The target was the regulatory protein RecX from a Flavobacteriales bacterium.

Target sequence: MGNLPDNKLLLTKASRFCAYRDRCHQEVRKKLLDLGASSDQSEEVLAELIGLGFVNEERFAQLYASGKFRQKRWGRNRIILELRKRGLTEYCIEQGLKEISNTDYLSTLEFLIAKKRKTLAPGKQAVIDQKTGNYCIQKGYEPDLVWQLVKKVDKPSR

Starting binder sequence: EEEEEEEEIEDWSEEEKEMYQLYKQLDKKLKKKGYSDFEVIKILLYLRNKGPSPNSLKKILEQ

The two are predicted to dock like this:
Amino acid sequence: MGNLPDNKLLLTKASRFCAYRDRCHQEVRKKLLDLGASSDQSEEVLAELIGLGFVNEERFAQLYASGKFRQKRWGRNRIILELRKRGLTEYCIEQGLKEISNTDYLSTLEFLIAKKRKTLAPGKQAVIDQKTGNYCIQKGYEPDLVWQLVKKVDKPSR
Amino acid sequence: EEEEEEEEIEDWSEEEKEMYQLYKQLDKKLKKKGYSDFEVIKILLYLRNKGPSPNSLKKILEQ
């Protein structure tokens, strides 16, 4: 029988962890295990944090999606992948994505296309378009949307 | 004395990193002033939900 930490101490430390920054369930579980909690203790303390409103995965998804889009200019596919890796439900992910307006999303993608083109060496337009589109896809923007906008922004008048 | 390991923050913006450190500093300051754990946590959560700027939080720390 090991000396497991007291649940009251675990709750206090995990509450502070949540107070410094919004957290998902996976992060809180890892913190509790790192503090020496058993698996059963981590689930008990996590449930209590949820009941107190200190942890909320829908709120987490909303802040995560909005933050990554605004600050890193990530597209939806990358945001979805990262939230899935953190174990969020599809419902929470959908609520998170709703925080990104379609207007802002399209404007940001157009900006990224224009900006990326300016950083590429001169050469054949088809190569520049391919590199630009791949860059945007790597940031998580949907391929069909990316190729539509690459063609639109680079539409020659002739 | 509580020791808290530095969290891995590779994906955070510069503002997010700054706010995190300011909340940790405020935690320590309130604890040294004798606030209970419950009081500190409530204050931090209240402030976080209000969404203060780094400058606003720095002013609070200077009290």

All structures and binding effects described here were predicted by computation, and none was measured.

## R48L

Predicted affinity for the R48L variant went down. In the binder's second helix, Arg48 had formed a salt bridge with target Asp22 and a hydrogen bond to the backbone of target Cys18. Leucine could make neither and only grazed target Cys18, Phe54 and Arg59. Losing these polar bonds probably outweighed removing a positive charge near Arg59. The starting design remained the template for further edits.

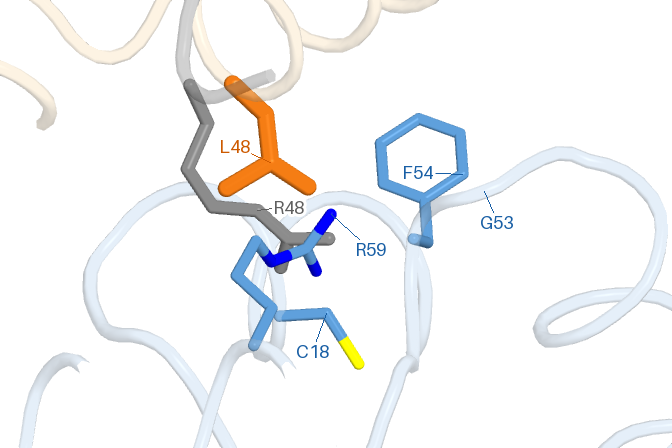
R48L near target Cys18, Phe54 and Arg59, with the old side chain in gray, the new one in orange and target residues in blue. In every panel, a dashed line is a polar contact in that particular model; the text goes by what most predictions agree on, which may be fewer bonds.

## Y23E

With Y23E, the complex was predicted to be far less stable. Binder Tyr23, in the first helix, had rested against target Tyr20, and a small, charged glutamate is a poor substitute for an aromatic ring. The variant could not be placed reliably on the target, however, so its contacts were unknown.

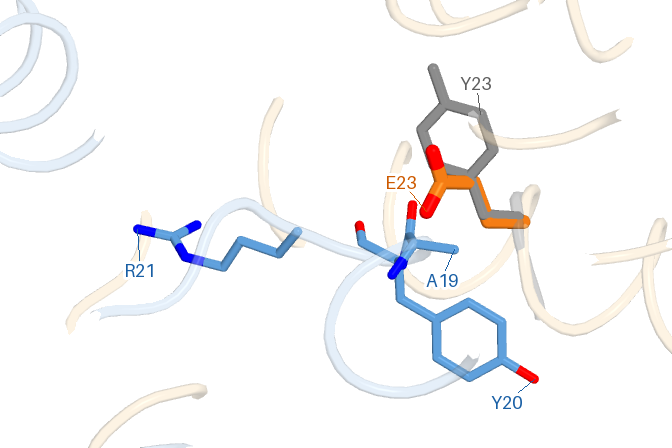
Y23E overlaid on the earlier complex, beside target Ala19, Tyr20 and Arg21.

## L45A+R48M

The computed effect of L45A+R48M on binding was detrimental. In the second helix, Ala45 kept leucine's contact with target Phe54 but no longer reached target Ala19. Met48 lay against both, yet gave up arginine's salt bridge and hydrogen bond. Either edit could have been responsible.

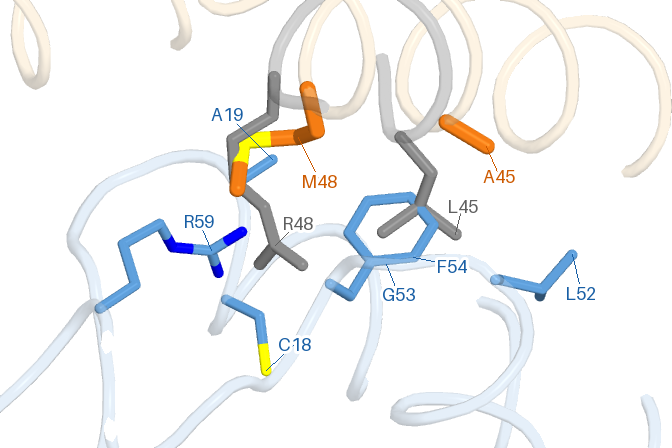
L45A+R48M near target Cys18, Ala19 and Phe54.

## L45F

Predicted affinity rose with L45F. Binder Leu45 had touched target Ala19 and Phe54, and phenylalanine kept both contacts while extending to Cys18. The larger ring probably covered this nonpolar patch more fully. This variant became the template.

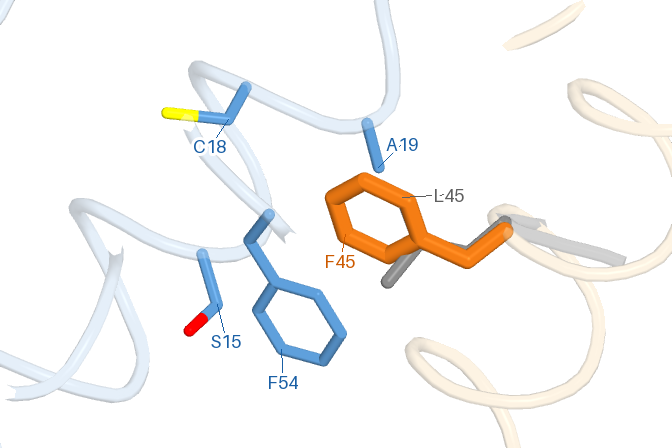
L45F with target Cys18, Ala19 and Phe54.

## Y23R+L44F

Adding Y23R+L44F made the modelled complex much less stable. Binder Arg23 hydrogen-bonded to the backbone of target Ala19 but lost tyrosine's contact with target Tyr20. In the second helix, Leu44 had leaned on both residues, whereas Phe44 only brushed Ala19. The binder shifted, and its Asp27 lost a hydrogen bond to target Tyr20. Disrupted packing around that ring was a likely cause, though the two edits could not be separated. The template stayed unchanged.

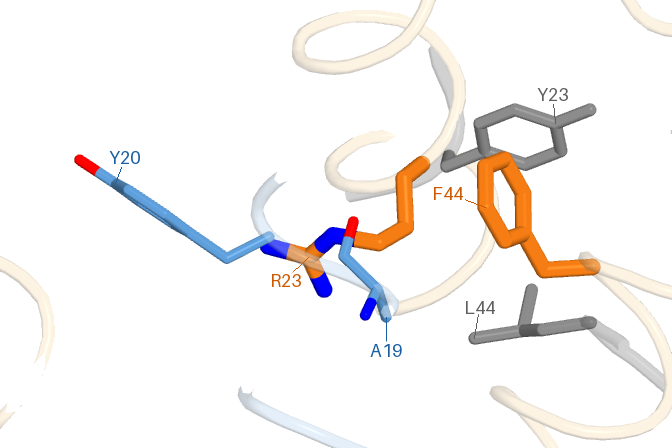
Y23R+L44F beside target Ala19 and Tyr20.

## E7Q+F45T

E7Q+F45T had an unfavorable predicted effect on binding. In the binder's acidic N-terminal loop, neutral Gln7 lost glutamate's salt bridge with target Arg78. Thr45, smaller and more polar than phenylalanine, retained target Phe54 but lost Cys18 and Ala19. Both losses may have contributed.

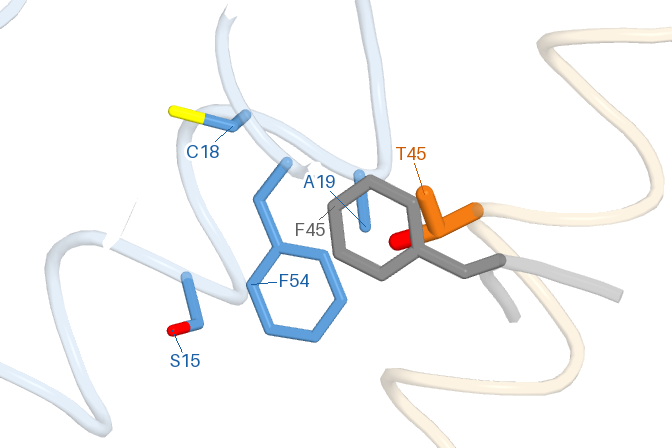
F45T with target Cys18, Ala19 and Phe54.

## R48L with Phe45

Predicted affinity fell sharply when R48L was made on the Phe45 template. Binder Arg48 had been hydrogen-bonding to the backbones of target Cys18 and Ala19 while pairing with Asp22. Leucine offered only packing against target Ala19 and Arg21, and binder Phe45 lost its contact with Cys18. Backbone carbonyls and a carboxylate favor a positive hydrogen-bond donor, which probably explained leucine's poor showing on both templates.

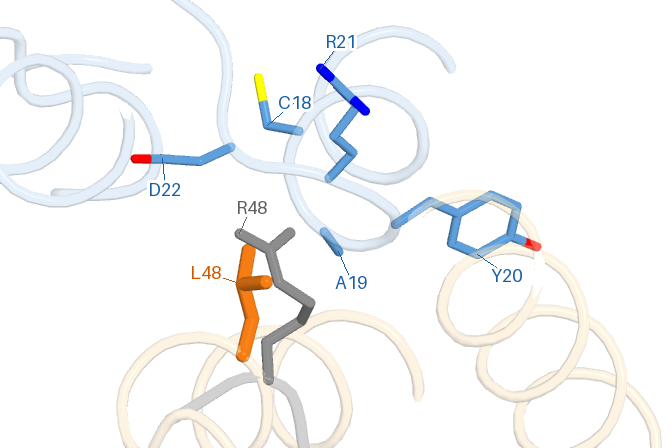
R48L with target Cys18, Ala19, Arg21 and Asp22.

## K24V+D37Q

The complex carrying K24V+D37Q was predicted to be less stable. Val24, in the first helix, touched target Tyr20 as lysine had. Gln37, in the second, stayed against target Thr12 but lacked aspartate's salt bridge with target Arg16. The missing charge pair was a plausible cause, although neither edit was tested alone.

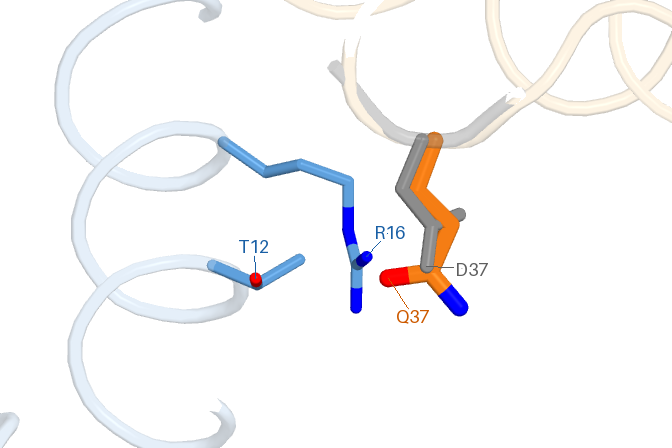
D37Q with target Thr12 and Arg16.

## V40A+N49Q

The modelled effect of V40A+N49Q on binding was favorable. Both positions lay in the second helix. Val40 had only skimmed target Arg16, and Ala40, Asn49 and Gln49 made no consistent contact with the target. The contacts did not explain the gain. Both edits were carried into the template.

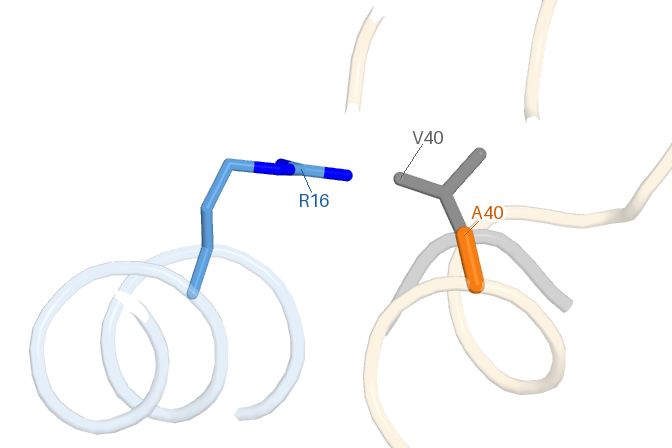
V40A near target Arg16.

## E6D+L44M

Predicted affinity for the E6D+L44M variant stayed about the same. Binder loop position 6 had no lasting target contact with either acid. Met44 sat against target Ala19 and Tyr20 just as leucine had, suggesting that a flexible nonpolar chain could fill the same role. Neither edit was kept.

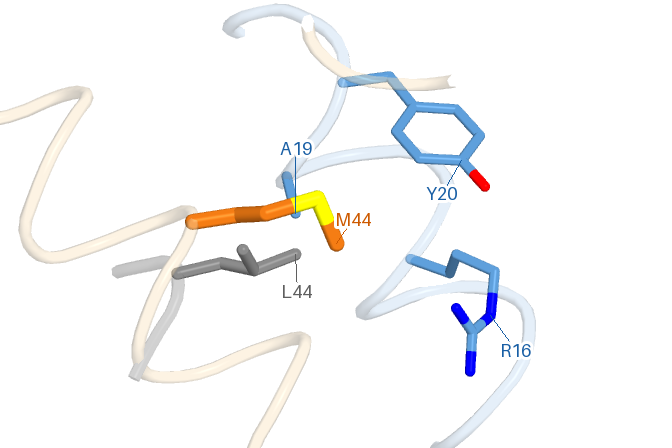
L44M with target Arg16, Ala19 and Tyr20.

## E2D+F45M

With E2D+F45M, the complex was expected to be about as stable as before. Neither Glu2 nor Asp2 in the binder's loop engaged the target consistently. Met45 retained target Ala19 and Phe54 but lost Cys18, and binder Arg48 lost both hydrogen bonds to the target backbone. That these losses carried no clear cost warned against reading too much into any single contact. The template was retained.

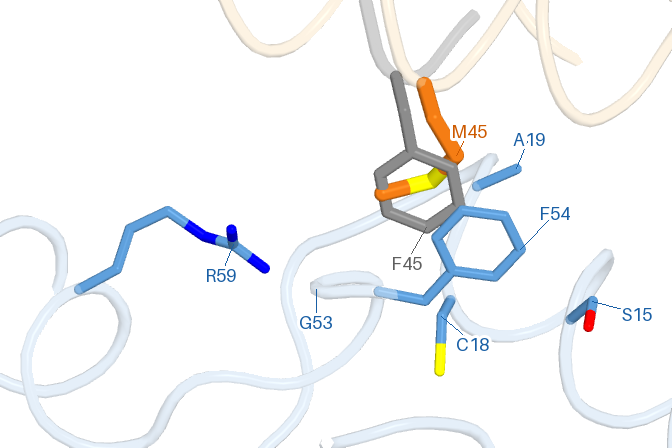
F45M with target Cys18, Ala19 and Phe54.

## F45L+R48K

The predicted effect of F45L+R48K was to weaken binding. Binder Leu45 no longer reached target Cys18. Lys48 preserved the salt bridge with target Asp22 and the hydrogen bond to Cys18, but lost the bond to Ala19 and the packing against Arg21, and the binder moved on the target. Because leucine at 45 had already ranked below phenylalanine, lysine's own cost remained uncertain.

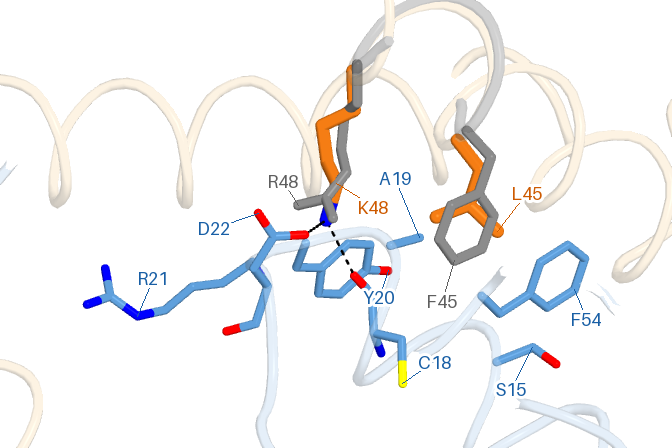
F45L+R48K with target Cys18, Ala19, Asp22 and Phe54.

## E15D+F45L

Predicted affinity dropped for the E15D+F45L variant. In the first helix, Asp15 lost glutamate's marginal contact with target Gln71. Leu45 again fell short of target Cys18, and binder Ile41 lost target Phe54 while gaining Thr12. The earlier comparison at position 45 made removal of the ring the likelier cause.

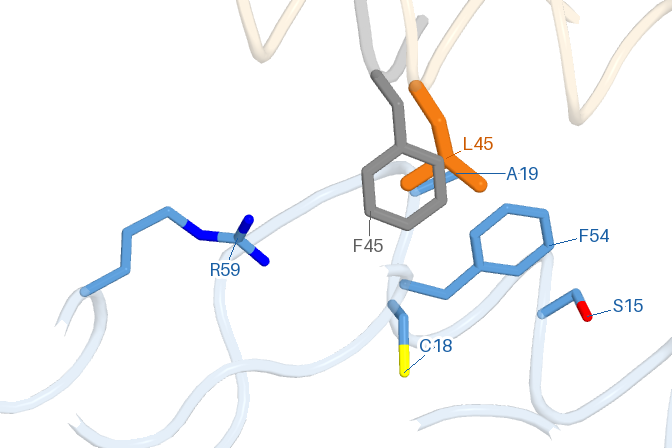
F45L with target Cys18, Ala19 and Phe54.

## I41A+F45L

Introducing I41A+F45L gave a less stable modelled complex. In the second helix, Ala41 still touched target Ser15, Arg16 and Phe54, but the binder settled differently. Its Leu45 lay against target Gly53 and Phe54, away from Cys18 and Ala19, and its Asp37 lost the salt bridge with target Arg16. Shrinking two neighboring nonpolar side chains may have let the helix slide.

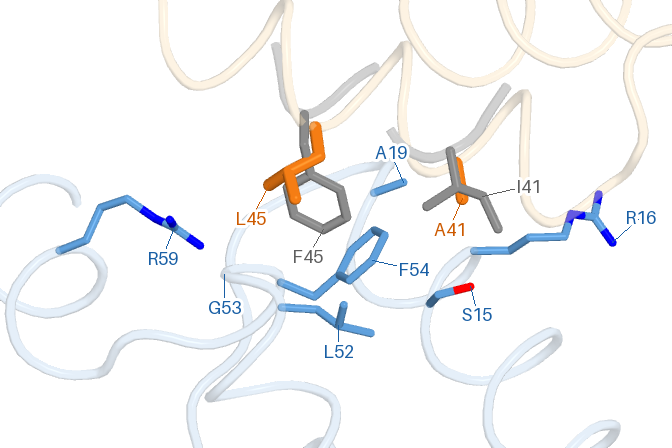
I41A+F45L with target Ser15, Arg16, Gly53 and Phe54.

## E1K

The computed effect of E1K on binding was essentially neutral. The binder's first residue had no persistent target contact as glutamate or lysine, which probably explained why reversing its charge mattered so little. The edit was not kept.

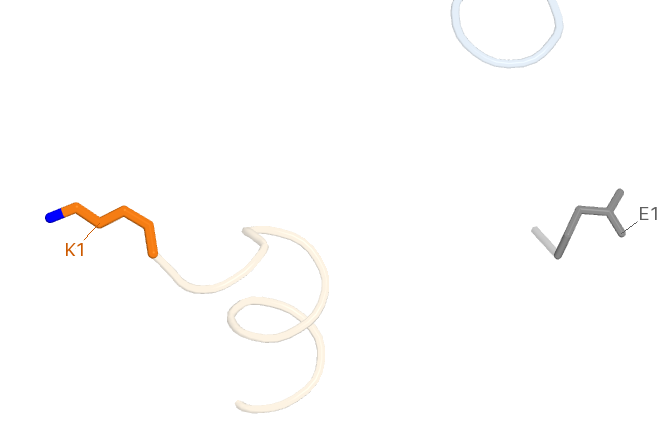
E1K, with no target residue close enough to be drawn.

## K31L+L44V

Predicted affinity went up for the K31L+L44V variant. In the first helix, Lys31 had placed a positive charge near target Arg16, whereas neutral Leu31 made only light contact with it. Val44 kept leucine's contacts with target Ala19 and Tyr20. Nearby, binder Phe45 traded target Cys18 for Arg59, and binder Arg48 came against target Tyr20. Relief of charge repulsion may have helped, as may a better fit at 44, but neither edit was isolated. Both were kept.

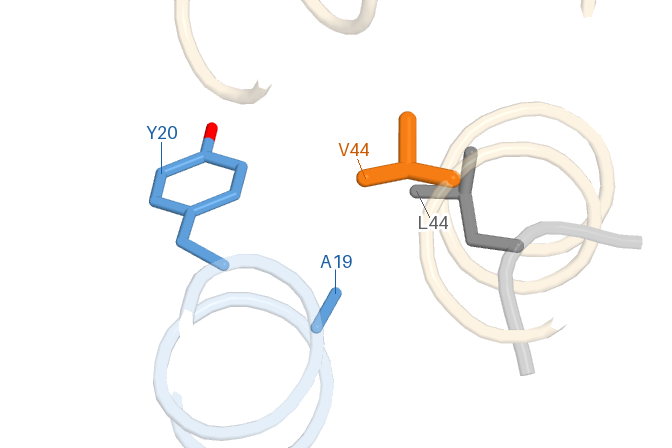
L44V with target Ala19 and Tyr20.

## The final design

This last template was the best design, combining K31L, V40A, L44V, L45F and N49Q. It was predicted to bind far better than the starting binder, with a confidently modelled interface.

Final binder sequence: EEEEEEEEIEDWSEEEKEMYQLYKQLDKKLLKKGYSDFEAIKIVFYLRQKGPSPNSLKKILEQ

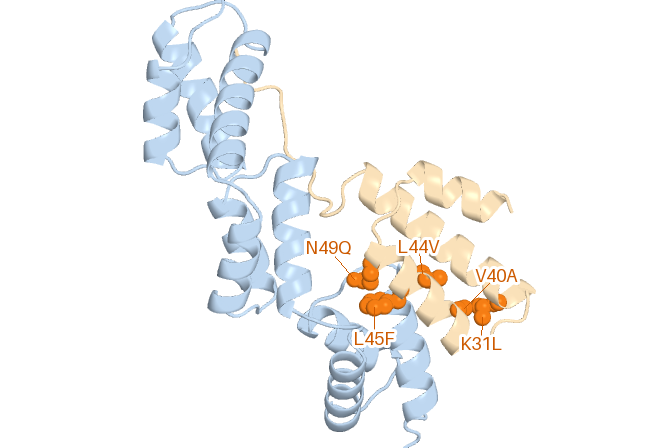
The final complex, with the target in pale blue, the binder in pale orange and side chains that differ from the start as orange spheres.

## What the predictions favored

The predictions favored nonpolar coverage of target Ala19, Tyr20 and Phe54. At binder position 45, phenylalanine beat leucine and methionine appeared tolerable, while variants with alanine or threonine fared worse. Position 44 suited valine, leucine or methionine, and Ile41 and the aromatic Tyr23 were best left in place. Both variants with a charge at 23, one also carrying bulky Phe44, did very poorly.

Around this patch, the models favored complementary charges. Binder Arg48 paired with target Asp22 and bonded to the nearby backbone, making leucine there a clear choice to avoid. Target Arg16 was best met by binder Asp27 and Asp37, with a neutral residue at 31. Binder Glu7, Asp11 and Glu16 paired with other basic target residues, and Trp12 lay against target Arg21, although none of these four was edited alone. Variants that neutralized Glu7 or Asp37 had lower predicted affinity, whereas those edited at positions 1, 2 or 6 showed little change.